Interviewer: The target is a Pseudomonas response regulator, possibly just one domain of it: MNDLFYPTVLVAEDDPALRALAAAALEDLGIQVRTAGSADEAYVLLKAERFSLLLTDVVMPGALDGWELSWLAHELDPAMALIVTSGYHDRLNDKLPPGAMFLPKPWTLDALYALVGGSEQASA

The starting minibinder is: VRDEDLSVEERLERLRRMAILFFRAAQRFNREGEEYLRRGGGEEDERRAERAFLKGRQANILRENIVRRRAARILQ

A model of the two together, with the target as the first chain:
């Protein structure tokens, strides 16, 4: 049984199929997952609950985008880990909040696990 | 009692259903990409096709991971 670096994760993804797939993959690792279909919904959840990690897509429709969400999340809880995912044509030069991690699409579970594991002992 | 206390049978069935959902999602995204290419609308439709195919690749990579994890649990 691996100790979880990030036992509670919020996934912000606007595509309902990808959102469900990401949640299922993380839940299979034993992580408690909440999902949001927009950055606006994710921000409401971040204000109402505590999470160890936010995994957010850069490009999402709505009043907020994923870049804005990442900075708001950092302001709410600087100790929460942040992974920002992007596709082929996304803005890659924008500054991320301090300590944020970047995960280019398409990502594998191995790549995600390398980021969420944090240390060699966490990945045993 | 927590969700991780589900029976082995319940966990395997959940993984099977998820693999089916991942498979269907990948096929849907790939058909979406092919539809954009069939329209012949130039660079914009090509970009939309590329984004759809990327989603299909993402779904299939995750599906393969779940299938492998399910198979490993059956052998245990």

All structures and outcomes here are computed predictions, not measurements.

The first step is L21F+R48A. Binder L21 grazes the target's own L21, and R48 has no stable contact. Would this pair strengthen the binder's grip?

Designer: Yes, predicted binding improves greatly, and this becomes the incumbent. Neither new residue holds a contact. Elsewhere, binder F22, L54 and I66 gain packing on target A20, G87 and A24 respectively, while other contacts go, including K55's salt bridge to target D15. The contacts don't readily explain the gain.

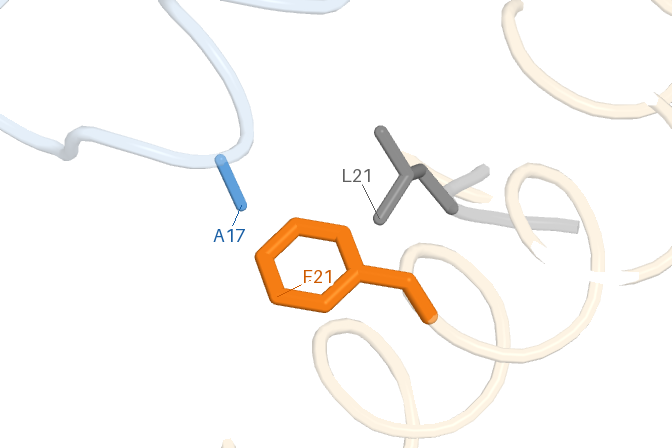
L21F is shown near target A17, with the old side chain gray, the new one orange and the target blue. Here and below, any dashes link polar atoms that lie close in one sampled model; some don't hold up in repeat predictions, and the text doesn't count them.

Interviewer: Binder F22 rests on target A17, A20 and L21, I61 on target P106 and T108, and N65 on target L109. Does F22Y+I61R+N65I hold on more tightly?

Designer: Seemingly not; its predicted grip loosens sharply, and no reliable pose emerges. Putting a charge where I61 packed may be costly, but the mutations can't be separated.

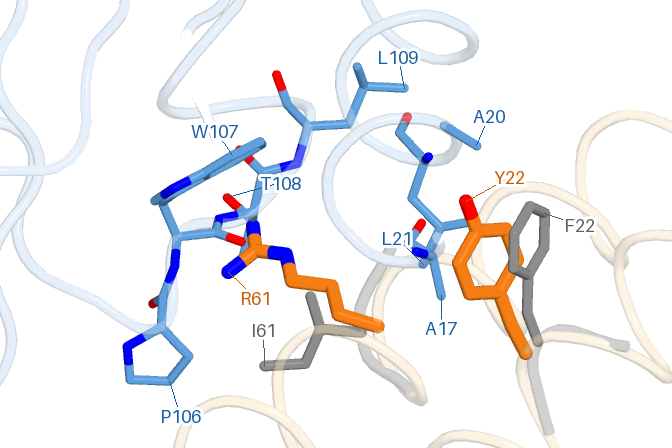
F22Y and I61R are overlaid on the earlier pose, near target A17, L21, P106 and T108.

Interviewer: Rate F22K+R47H+L62T: helps, hurts, or neutral? F22 covers that same patch, R47 brushes target H89, and L62 sits against target L21 and W107.

Designer: It hurts badly in the prediction, leaving no trustworthy placement. Lysine and threonine plausibly cover these nonpolar surfaces less well.

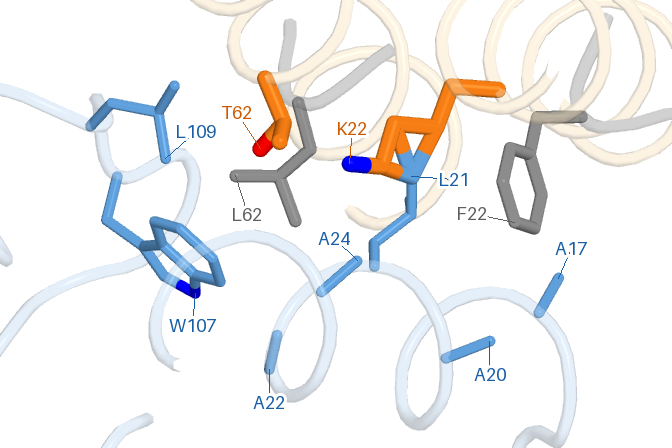
L62T and F22K appear with target A17, A20, L21 and W107.

Interviewer: Does F29H+L62I+R70E do anything to binding at all? F29 meets target D15 and L18, and L62 target L21 and W107. R70 hydrogen-bonds to the target's A24 backbone and pairs with its D28.

Designer: Yes, modelled binding is much weaker, with no dependable pose. Glutamate would probably repel target D28, though the other mutations may contribute.

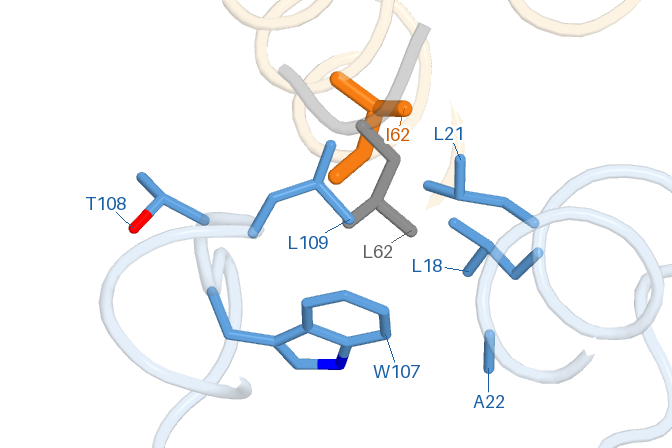
L62I is shown among target L18, L21, W107 and L109.

Interviewer: Would R17A+F23R+A59S strengthen the grip? Binder R17 and F23 make no lasting contact, and A59 skims target L18 and L21.

Designer: Yes, it is predicted to, and it becomes the incumbent. Binder A17 and R23 stay out of contact, S59 skims the same leucines, and N65 gains a hydrogen bond to the target's L109 backbone. Replacing an apparently exposed phenylalanine may help, but no mutation is isolated.

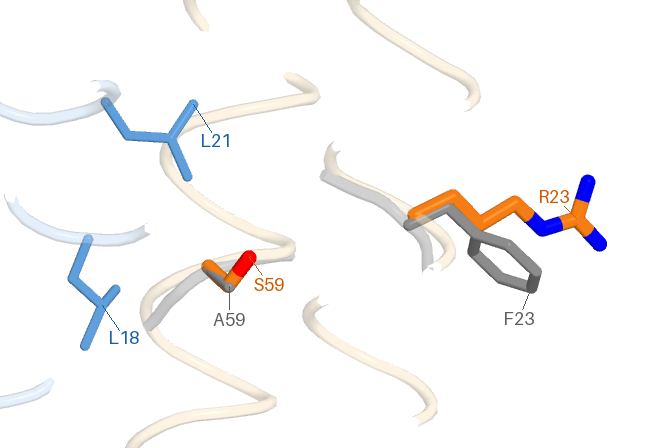
A59S and F23R are shown with target L18 and L21.

Interviewer: With S59 only brushing those target leucines, does S59R hold on more tightly?

Designer: Seemingly not; the computed grip stays similar, so the incumbent stays. R59 forms a salt bridge with target D15 and lies against its A17 and L18. However, the pose shifts, F22 loses its packing, and binder E50 nears the like-charged target D57. Gains and losses may cancel.

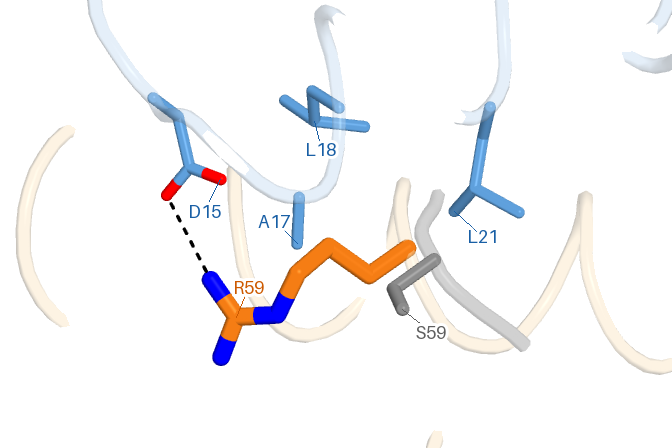
S59R appears beside target D15, A17, L18 and L21.

Interviewer: How would you rate R70Q? R70, on the second helix, leans on target D28 and forms a salt bridge with it.

Designer: It hurts predicted binding. Q70 hardly reaches target D28, and N65 loses its backbone hydrogen bond, although K55 gains a salt bridge with target D14. Losing arginine's charge and reach is the likely cost.

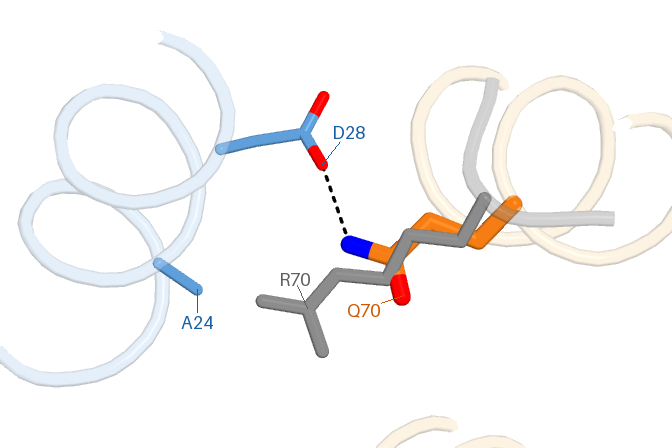
R70Q is shown with target A24 and D28.

Interviewer: Does R28N+Q58W affect binding? Binder R28 grazes target D15. Q58 nestles against target L18, P106 and W107, hydrogen-bonding to that tryptophan's backbone.

Designer: Yes, expected binding falls steeply, and the pose becomes uncertain. Tryptophan probably crowds the site and can't reproduce glutamine's hydrogen bond, though R28N may share the blame.

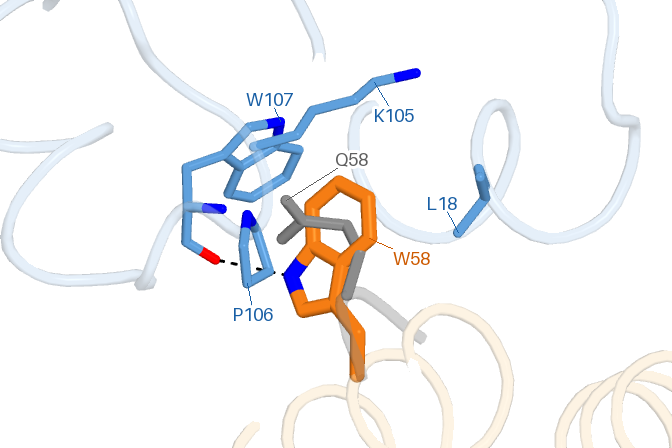
Q58W appears among target L18, K105, P106 and W107.

Interviewer: Would R70I, replacing the arginine paired with target D28, strengthen the grip?

Designer: No, the modelled grip weakens greatly. I70 scarcely meets that aspartate, and I66 comes off target L21. A short, nonpolar side chain seems a poor partner for a carboxylate.

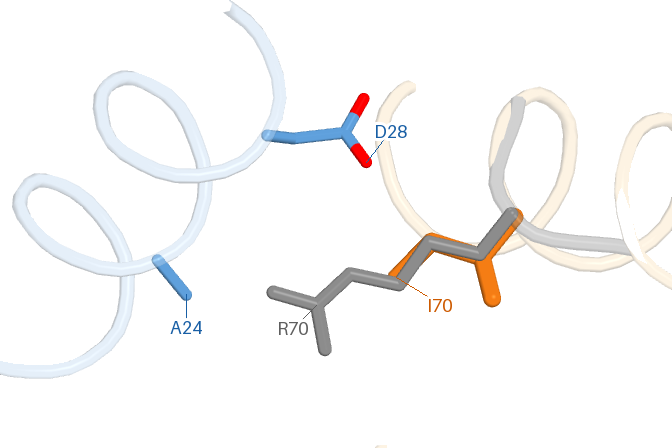
R70I is drawn beside target A24 and D28.

Interviewer: Does E50H+R70T hold on more tightly? E50 has no regular partner, while R70 has its bridge to target D28.

Designer: Seemingly not; the predicted hold is far looser. H50 brushes target H89, and T70 hydrogen-bonds to target D28. That neutral bond probably can't replace the salt bridge, consistent with the single mutations at this position.

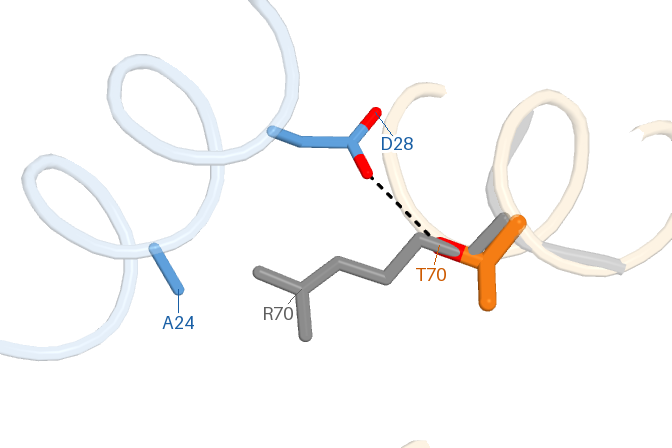
R70T appears near target A24 and D28.

Interviewer: Rate I66Q, where the isoleucine lies against target L21 and A25.

Designer: It hurts severely in the prediction, with no convincing pose. This patch on the target's helix probably needs a well-fitting hydrophobic partner and offers an amide little in return for shedding water.

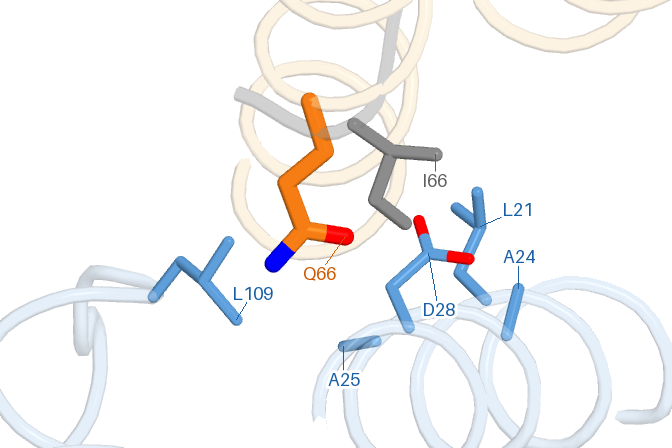
I66Q is overlaid on the earlier pose, near target L21, A25 and L109.

Interviewer: Does N65Q do anything at all? N65 touches target L109 and hydrogen-bonds to its backbone.

Designer: Yes, it strengthens computed binding and becomes the incumbent. Q65 keeps those contacts and adds target T108, while L62 and I66 now also meet target L109. The extra methylene seems to allow closer packing without sacrificing the hydrogen bond.

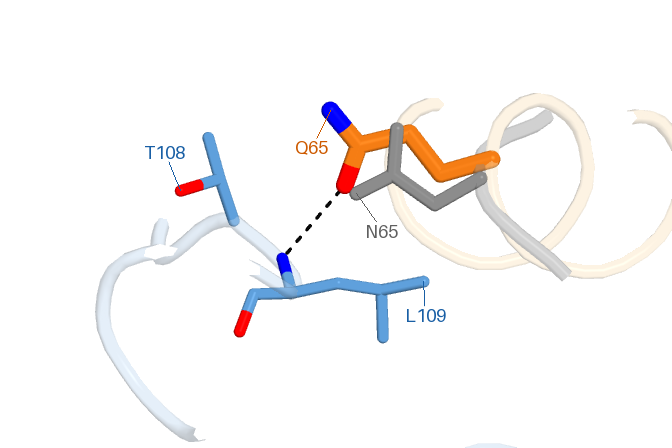
N65Q is shown with target T108 and L109.

Interviewer: Would E50L+Q58E strengthen the grip? E50 skims target Y88 and H89, and Q58 still touches target L18, P106 and W107, with its backbone bond.

Designer: No, predicted binding is far weaker. L50 rests on target H89. E58 meets target K105, P106 and W107 and hydrogen-bonds to the tryptophan, but loses the backbone bond and target L18. Unlike glutamine, charged glutamate can't donate a hydrogen bond, which may matter here, though E50L could contribute.

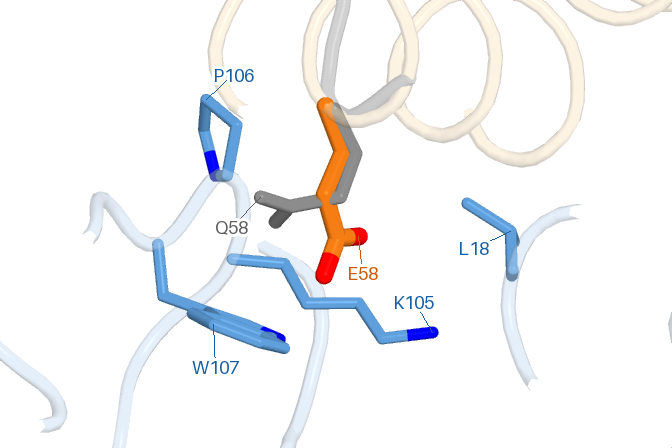
Q58E is drawn among target L18, K105, P106 and W107.

Interviewer: Does E50W+I66L hold tighter? E50 has those same light contacts, and I66 touches target L21, A25 and L109.

Designer: Seemingly not; its modelled grip loosens. W50 lies on target H89, while L66 trades target L21 for A24. Side-chain shape may matter at 66 as well as hydrophobicity, but the tryptophan clouds that reading.

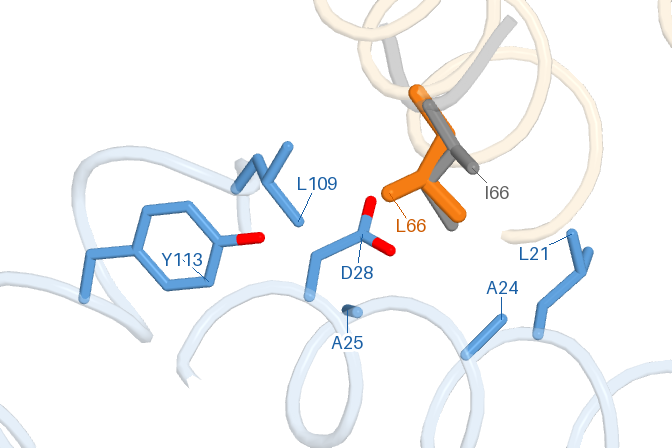
I66L appears with target L21, A24, A25 and L109.

Interviewer: Rate F22Q+S59A. F22 covers target A17, A20 and L21, and S59 grazes target L18 and L21.

Designer: It helps predicted binding, giving a new incumbent. Q22 still touches target A17 and L21 and adds a hydrogen bond to that alanine's backbone. A59 remains marginal, while binder F21 gains target A17 and R57 gains target P106. The new bond is a plausible cause, though the mutations come together.

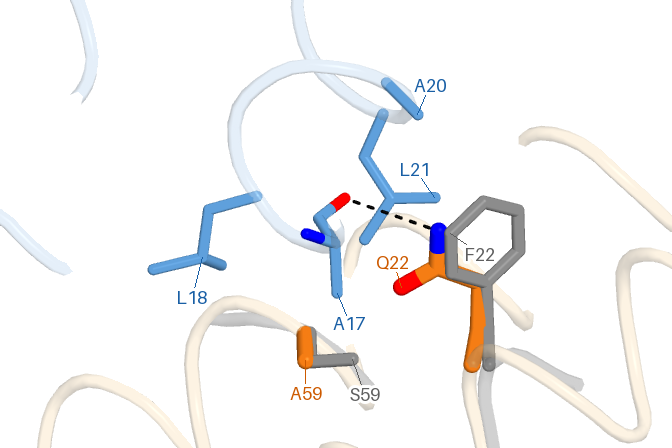
F22Q and S59A are shown with target A17, L18, A20 and L21.

Interviewer: Does F29Y+L62F change binding? F29 sits on target D15 and L18, and L62 on target L21, W107 and L109.

Designer: Yes, expected binding drops sharply, and no pose is credible. Phenylalanine may be too bulky at 62, or tyrosine's hydroxyl may fit poorly at 29.

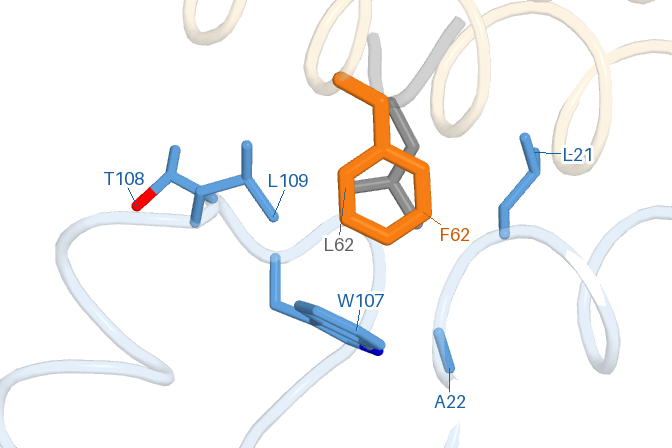
L62F is drawn among target L21, W107 and L109.

Interviewer: Would Q22F+A52Q+Q65L strengthen the grip? Q22 and Q65 bond to the target backbone at A17 and L109 respectively, and A52 has no stable contact.

Designer: No, the computed grip weakens. F22 covers target A17, A20 and L21, L65 touches only target L109, and Q52 finds no partner. Losing the backbone bonds probably outweighs the added hydrophobicity.

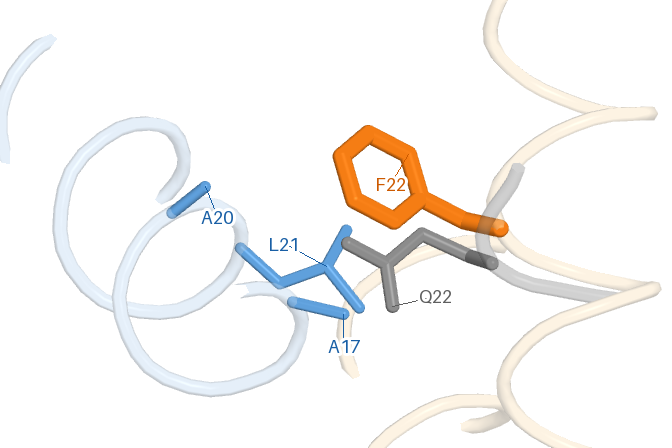
Q22F appears beside target A17, A20 and L21.

Interviewer: Does Q22V+L62T+R70K hold on more tightly? Q22 engages target A17 and L21, L62 target L21, W107 and L109, and R70 target D28 and the A24 backbone.

Designer: Seemingly not; the predicted grip is much looser. V22 keeps its packing and K70 the salt bridge, but both lose their backbone bonds, and T62 loses target L109. Any of these losses could matter.

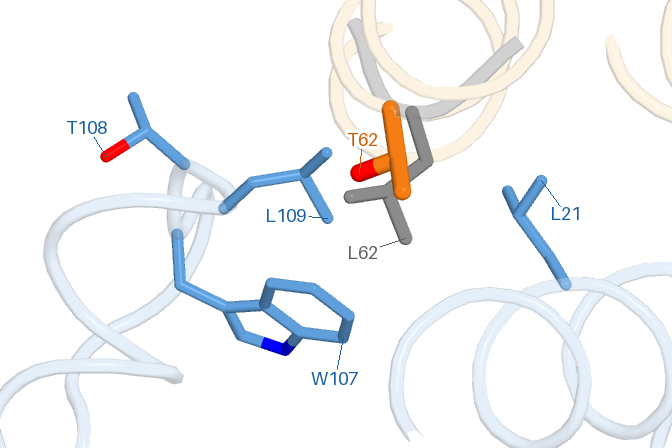
L62T is shown with target L21, W107, T108 and L109.

Interviewer: Rate F21R+Q22F+A52L. Binder F21 leans on target A17, Q22 bonds to that residue's backbone, and A52 has no regular partner.

Designer: It hurts modelled binding. R21 and L52 make no lasting contact, and F22 packs against target A17, A20 and L21 without the hydrogen bond. This again suggests a preference for glutamine at 22, without isolating it.

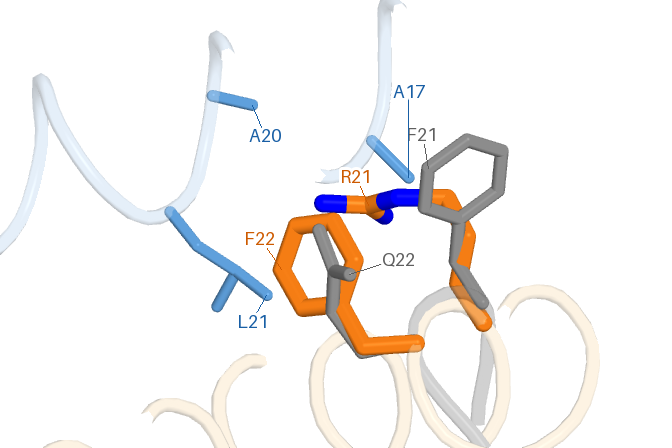
Q22F and F21R appear with target A17, A20 and L21.

Interviewer: Which design comes out best overall?

Designer: The incumbent from the F22Q+S59A step, predicted to bind far better than the start. It carries R17A+L21F+F22Q+F23R+R48A+N65Q, with position 59 back at alanine.

Its sequence is: VRDEDLSVEERLERLRAMAIFQRRAAQRFNREGEEYLRRGGGEEDERAAERAFLKGRQANILREQIVRRRAARILQ

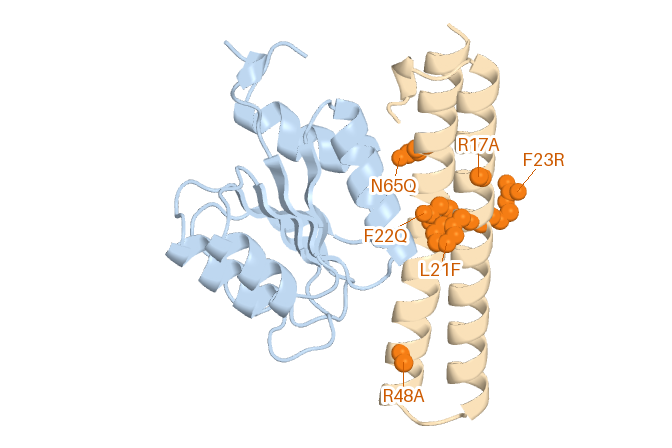
The whole final complex shows the target pale blue and the binder pale orange, with side chains that differ from the start as orange spheres.

Interviewer: What does this target want from a binder?

Designer: The predictions favor snug hydrophobic packing bordered by hydrogen bonds to the target's backbone. The binder's second helix carries most of it: L54 and I61 lie around target P106, while L62 and I66 together cover target L21, A25, W107 and L109. The first helix adds F29 against target L18.

Glutamine is favored at binder 22, 58 and 65, where it both packs and bonds to the backbone of target A17, W107 and L109 respectively. Arginine is favored at 70, joining R73 opposite target D28.

Single mutations give the clearest support for Q65, I66 and R70, and argue against an amide at 66 or an uncharged residue at 70. Combined mutations suggest, less firmly, avoiding bulk or negative charge at 58, replacements for L62, and nonpolar substitutes for Q22 and Q65.